The target is a bacteriocin from Streptococcus equi.

Target sequence: MNERDLVQLIEQTLKDEEVQNNVTYRNLLEESLQQLSLKKPVYLVSTRLAGHISTYLMTNHYEAPKAIIVLAQSIASAPAKHRGLISIPFWLSNIFR

Starting binder sequence: DEEEEEEEIEELLEENKENVEKLVEMPETNGMSPEEKLLILEIILIQVIAIYETIKKKPGEKSKIIEKEMEKLIKEIIEFLEELKEKKEEE

Here is the predicted structure of the unmutated complex.
Amino acid sequence: MNERDLVQLIEQTLKDEEVQNNVTYRNLLEESLQQLSLKKPVYLVSTRLAGHISTYLMTNHYEAPKAIIVLAQSIASAPAKHRGLISIPFWLSNIFR
Amino acid sequence: DEEEEEEEIEELLEENKENVEKLVEMPETNGMSPEEKLLILEIILIQVIAIYETIKKKPGEKSKIIEKEMEKLIKEIIEFLEELKEKKEEE
């Protein structure tokens, strides 16, 4: 995933009303955009963002806007190109159906 | 540059280790089902794999130490995934 794709994903997520009403997630996304504008490596920004989302899901009993969950999954799936390990993520995707 | 990147990777690794440990010890009575644990664990696993693929390409002794720690974490996550899957099938 390149910088442009990540910025677009974050900006789309920020447009979600539930995300805008959640100060914690809104600040997290805006901080990630700022890090990208400072030219921090994309894979570090995306990984840190996904890690913070995981932490907040655990502390909030899985109560997060669905847009945040979709963002975390998009970050993990799209840029990684983990073909040798794809089998594990594929079986996990059945849980979300 | 590279030293800052390696420090950030180490911080992310430590955070992910803590999250996995908390997830393993988290009681189901607090409203976190095996399915919800699997979601969070998938997000963690994919993050760790992304960092692992990047660190594998880096030369140096510190990168090799980080690589081995990440391999241990990935194995631990996979083992927990298998335990959660087995528990889900018993229902």
């Amino acid at each position: 995933m390149n910088e442009r794709d990540l910025v677009q994903l974050i900006e789309q997520t920020l447009k979600d009303e539930e995300v805008q009403n959640n100060v914690t997630y809104r600040n997290l996304l805006e901080e990630s955009l700022q890090q990208l504008s400072l030219k921090k490596p994309v894979y570090l920004v995306s990984t840190r963002l996904a890690g913070h989302i995981s932490t907040y899901l655990m502390t909030n009993h899985y109560e997060a806007p669905k847009a945040i969950i979709v963002l975390a999954q998009s970050i993990a799936s799209a840029p990684a190109k983990h073909r040798g390990l794809i089998s594990i993520p594929f079986w996990l995707s059945n849980i979300f159906r | 540059d590279e030293e800052e990147e390696e420090e950030e990777i180490e911080e992310l690794l430590e955070e992910n280790k803590e999250n996995v440990e908390k997830l393993v010890e988290m009681p189901e009575t607090n409203g976190m089902s095996p399915e919800e644990k699997l979601l969070i664990l998938e997000i963690i696993l994919i993050q760790v794999i992304a960092i692992y693929e990047t660190i594998k390409k880096k030369p140096g002794e510190k990168s090799k130490i980080i690589e081995k720690e990440m391999e241990k974490l990935i194995k631990e996550i996979i083992e927990f995934l298998e335990e959660l899957k087995e528990k889900k099938e018993e229902e």

All structures and binding outcomes here are computed predictions, and none comes from a laboratory measurement.

Q: What does I46S, in the binder's second helix, do to the starting design?

A: The variant is superior by the score and becomes the working design. Isoleucine only rests against target A76, whereas serine keeps that contact and hydrogen-bonds to its backbone. The binder also shifts, so that its Q47 bonds to the backbone of target I75 and its Y52 meets target W91 and I95. A small hydroxyl side chain may suit this spot by approaching the backbone closely, though the shift could matter too.

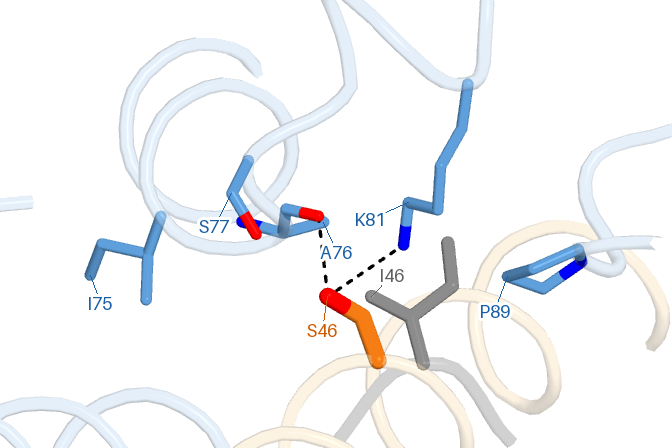
I46S is shown with the old side chain in gray, the new one in orange and target residues, including I75, A76 and S77, in blue. These views use one predicted model apiece and draw its polar contacts as dashes; the description keeps to bonds found in a majority of the models.

Q: How does M32I+L39I+E42A compare with the working design?

A: It is superior by the score, and all three mutations carry forward. In the loop after the first helix, I32 retains methionine's contact with target M58 and adds H61. In the second helix, I39 touches target Y62 and Q73 as leucine did, while A42 nestles against target I95 and F96, where glutamate had no lasting partner.

The binder shifts again: its N30 gains a backbone hydrogen bond to target H61, and its Y52 leaves target W91 and I95. Removing a charge beside nonpolar residues plausibly helps, but no single mutation can be credited.

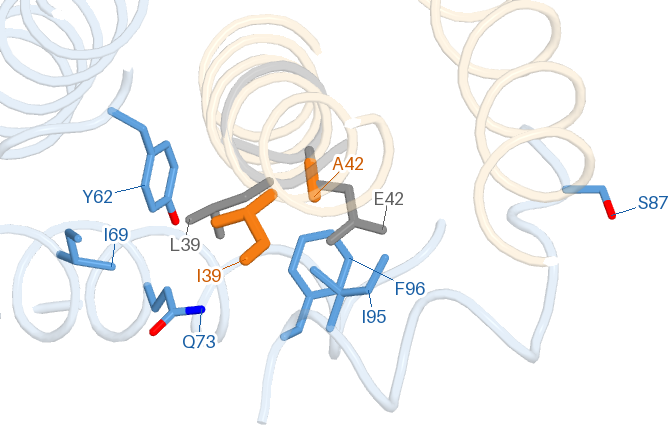
L39I and E42A are shown with target Y62, Q73, I95 and F96.

Q: What happens at the same second-helix site with A42W?

A: The score is essentially unchanged, so alanine stays. Tryptophan keeps the contacts with target I95 and F96, reaches P79 and L92, and hydrogen-bonds to the backbone of A76. The site appears to accept small and large nonpolar side chains alike, and the added contacts bring no predicted benefit.

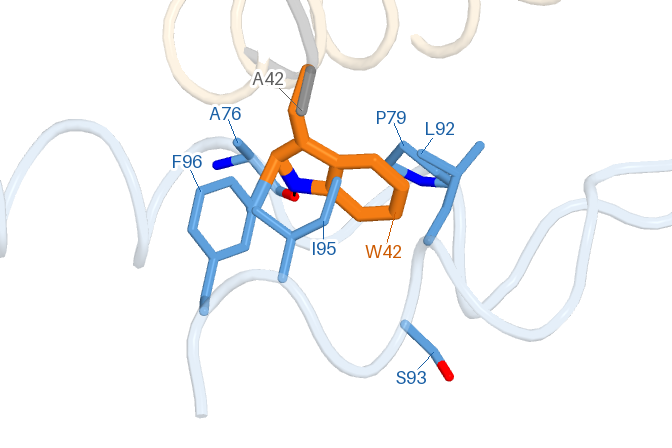
A42W is shown with target A76, P79, L92, I95 and F96.

Q: How does E8Y+E36L+Y52R fare?

A: By the score it is far inferior, and it is dropped. In the first helix, Y8 still lies against target L44 and R48 but cannot form glutamate's salt bridges to K40 and R48. In the second helix, L36 keeps the contact with target Y62, while R52 loses tyrosine's contact with target I86. Binder E11 also loses its salt bridge to target R48, and binder N30 its bond to target H61. Poorer charge pairing is a likely contributor, although the mutations are not separated.

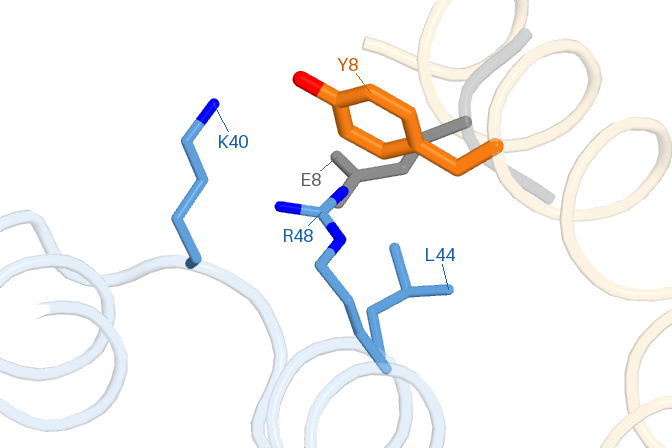
E8Y is shown with target K40, L44 and R48.

Q: What comes of shortening a second-helix amide with Q47N?

A: The result is superior by the score, and N47 joins the working design. Glutamine hydrogen-bonds to target T47 and touches both T47 and A50. Asparagine bonds to the backbone of target T47 and gives up A50, while binder L12 loses contact with target T47. The shorter, less flexible amide may fit this backbone bond well enough to outweigh the lost packing.

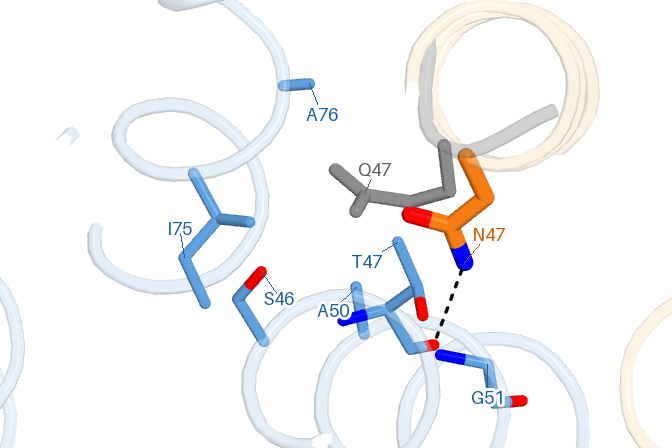
Q47N is shown with target T47, A50 and G51.

Q: Where does L12E+G31S+I40N stand?

A: This variant is far inferior by the score and is set aside. In the first helix, E12 touches target R48 as leucine did, without forming a salt bridge. In the loop, S31 hydrogen-bonds to target H61, which glycine only grazes. In the second helix, N40 makes hydrogen bonds to target S54 and Y62 but loses isoleucine's packing against L57 and M58.

Binder E11, K22 and N30 also lose their contacts with target R48, M58 and H61, respectively. The new bonds may be poor compensation for placing a polar group on a greasy patch, but any of the three mutations could contribute.

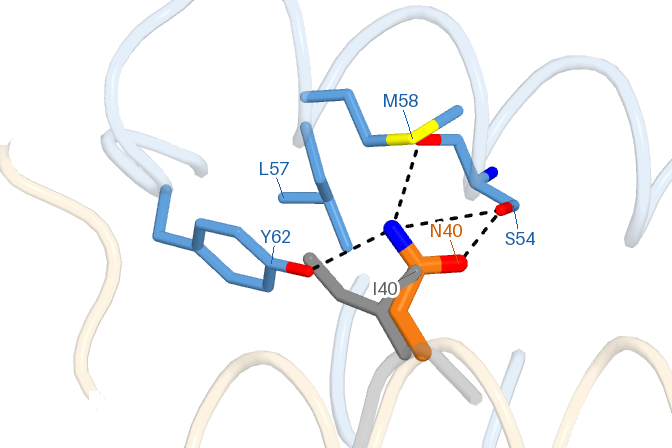
I40N is shown with target S54, L57, M58 and Y62.

Q: What is the effect of E15A in the first helix?

A: The variant is level by the score, and E15 is retained. Glutamate only brushes target R48 in this model, and alanine has no persistent contact. Binder I43 also loses touch with target A50. With binder E8 and E11 already paired to target R48, another acid may be dispensable.

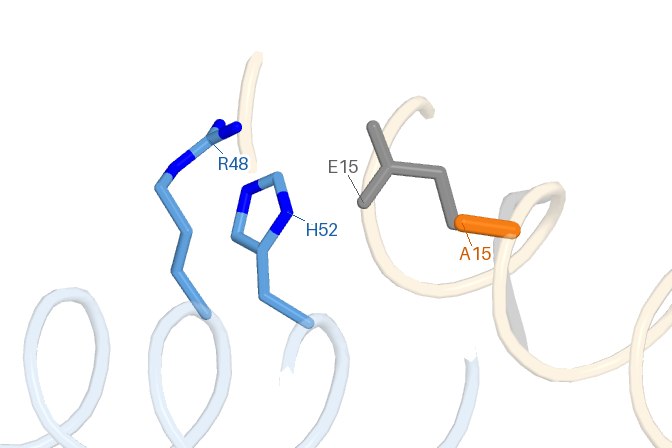
E15A is shown with target R48 and H52.

Q: How does K22M+A50T+T54A perform?

A: By the score it is superior, and the working design takes all three mutations. In the first helix, M22 keeps lysine's contact with target M58 and extends to T59. In the second helix, T50 sits against target Y43 and T47, where alanine scarcely reached T47, and A54 preserves threonine's contact with target Y43.

Binder N19 gains a hydrogen bond to the backbone of target G51, while binder L38, I40 and I78 lose contact with target W91, S54 and P89, respectively. An uncharged chain beside target M58 and fuller packing at target T47 are both reasonable explanations, and this variant cannot distinguish them.

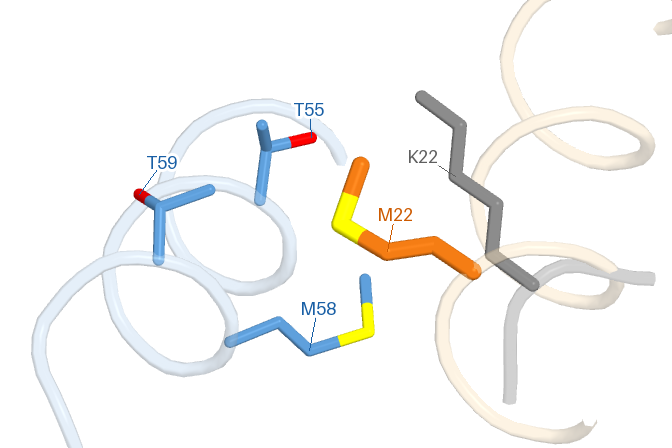
K22M is shown with target T55, M58 and T59.

Q: What follows from shortening a first-helix acid with E8D?

A: The score barely moves, so E8 remains. Aspartate preserves the salt bridges to target K40 and R48 and the contact with L44, although binder I49 and L81 lose touch with target I88 and W91. Either acid seems long enough to reach these basic residues.

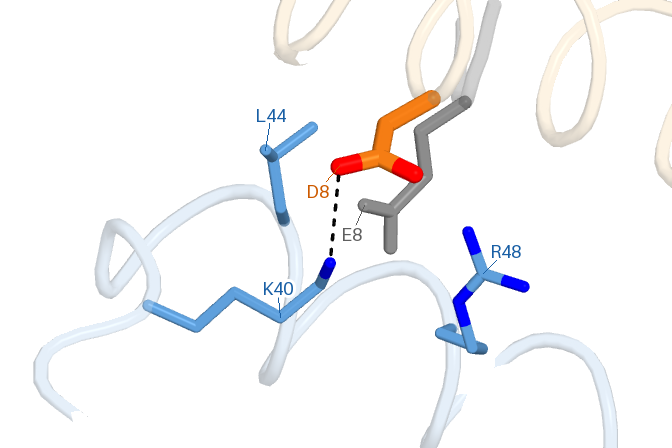
E8D is shown with target K40, L44 and R48.

Q: And what of the same substitution in the second helix, E53D?

A: It ties by the score and is not adopted. Glutamate leans on target L85, whereas the shorter aspartate finds no regular partner. That contact probably contributes little.

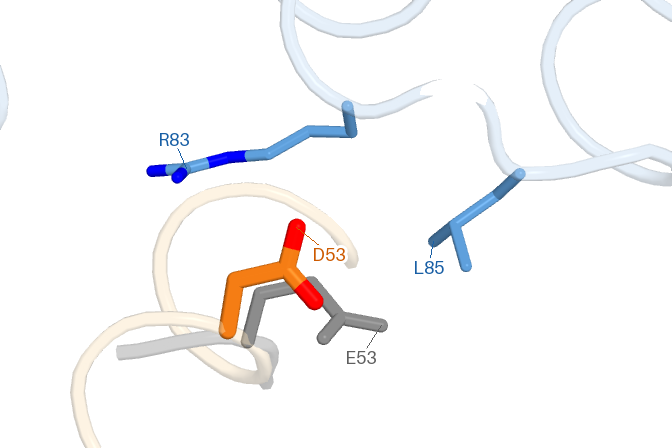
E53D is shown with target R83 and L85.

Q: What does E5F+I43L+K57Q do?

A: It is far inferior by the score, leaving the working design as it is. In the first helix, F5 still touches target Y43 but cannot make glutamate's hydrogen bond to it. In the second helix, L43 keeps target A72 and loses A50, and neither lysine nor glutamine at binder position 57 engages the target steadily. Binder M22 loses target T59, and binder I39 trades target Q73 for Y62. The missing hydrogen bond or leucine's different branching may be responsible, but neither is tested alone.

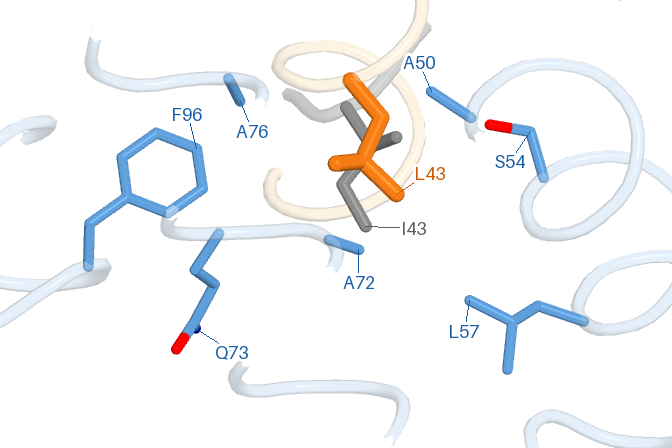
I43L is shown with target A50, S54, L57 and A72.

Q: How does L81M, in the third helix, compare?

A: The two are comparable by the score, and leucine stays. Methionine keeps the contact with target W91 and adds L92. Binder I39, I40 and I78 regain target Y62, S54 and P89, respectively, while binder M22 loses target T59. Either nonpolar side chain appears adequate here.

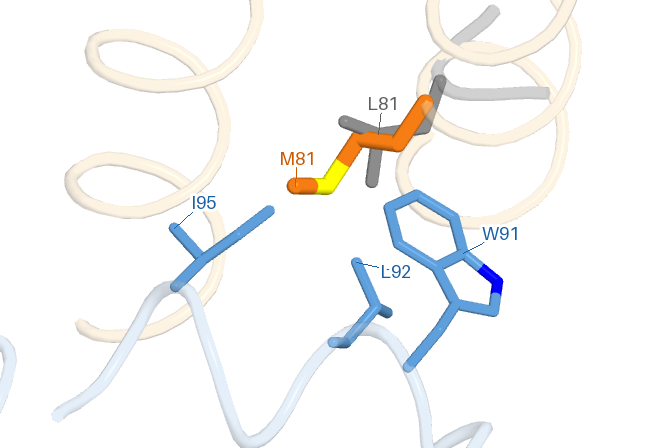
L81M is shown with target W91, L92 and I95.

Q: What happens when E11R reverses a charge in the first helix?

A: The score stays about the same, and E11 is kept. Arginine loses glutamate's salt bridge to target R48 and makes no steady contact. Binder E15, which pairs with target R48 in the current working design, loses that bridge too, and binder E5 loses packing against target Y43. The contacts do not explain the tolerance, though the remaining bridges from binder E8 may suffice.

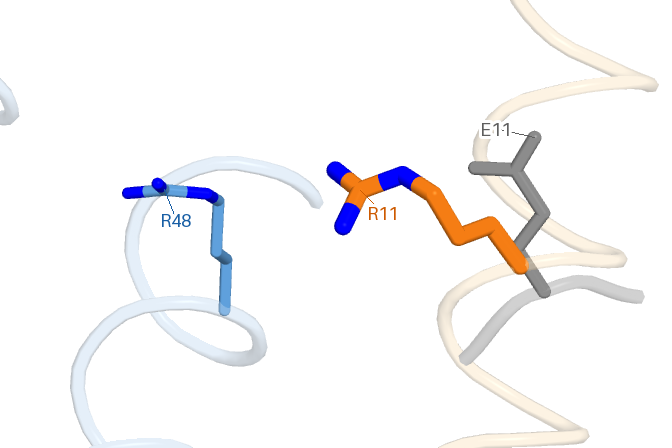
E11R is shown with target R48.

Q: What is the result of N30S in the loop?

A: The variant is on a par by the score, so N30 remains. Both residues hydrogen-bond to target H61 through the binder's backbone, which probably explains why the side chain can change.

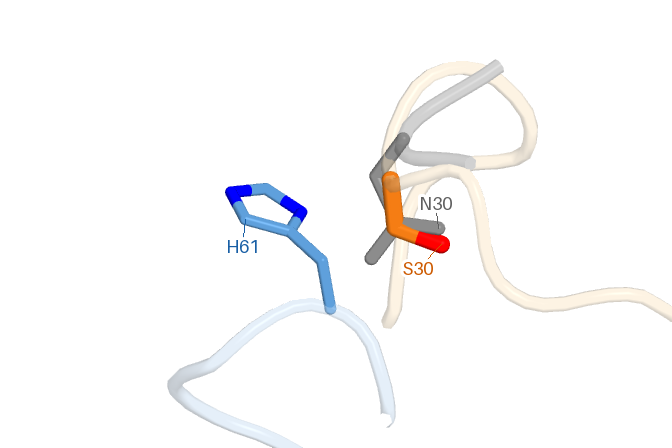
N30S is shown with target H61.

Q: How does removing a second-helix charge with E36Q turn out?

A: It makes no real difference by the score and is not carried forward. Glutamine lies against target Y62 just as glutamate does, suggesting that this contact needs no charge.

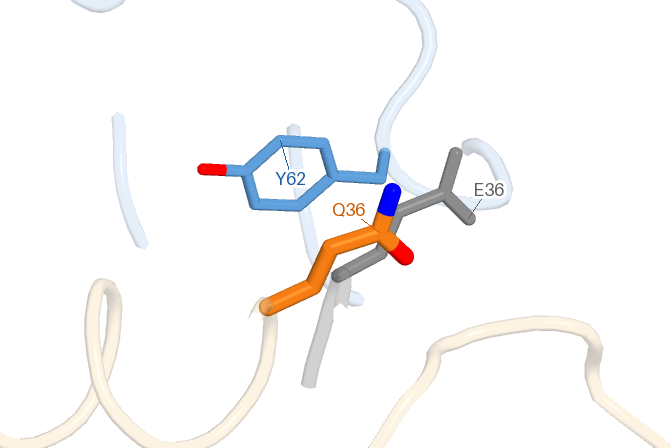
E36Q is shown with target Y62.

Q: What does trimming a second-helix side chain with I43V do?

A: The variant is equivalent by the score, and isoleucine stays. Valine preserves the contacts with target A50 and A72. It shares isoleucine's branching next to the backbone, which may be what lets it reach both alanines.

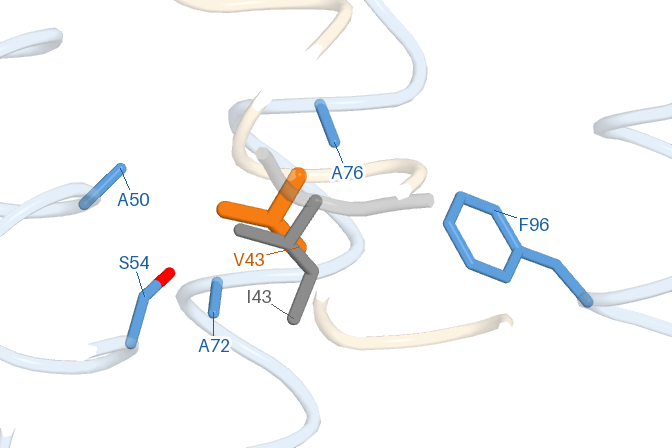
I43V is shown with target A50, S54 and A72.

The best design overall carries K22M+M32I+L39I+E42A+I46S+Q47N+A50T+T54A. It is far superior to the start by the score, and its interface is predicted with confidence.

Final binder sequence: DEEEEEEEIEELLEENKENVEMLVEMPETNGISPEEKLIILAIILSNVITIYEAIKKKPGEKSKIIEKEMEKLIKEIIEFLEELKEKKEEE

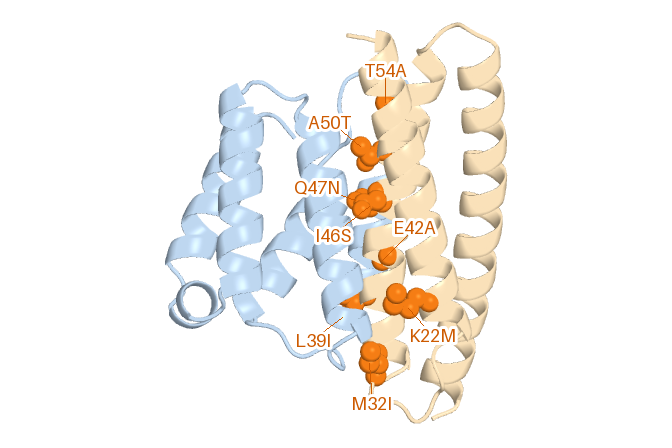
The final complex is shown with the target in pale blue, the binder in pale orange and the side chains that differ from the start as orange spheres.

The predictions favor short polar side chains at binder positions 46 and 47, where serine and asparagine bond to the backbones of target A76 and T47. These are the only gains traced to single mutations. Around them, the favored designs are largely nonpolar: binder M22, I32 and I40 cover target M58, alanine or tryptophan at binder position 42 meets target I95 and F96, and isoleucine or valine at binder position 43 spans target A50 and A72. Binder T50 packs against target Y43 and T47, and an acid at binder position 8 pairs with target K40 and R48.

On the evidence of combined mutations only, the predictions argue against losing that acid, removing binder E5's hydrogen bond to target Y43, or putting polar residues at binder positions 12 and 40. The substitutions tried alone at binder positions 11, 15, 30, 36, 53 and 81 are tolerated, and extra contacts do not by themselves improve predicted binding.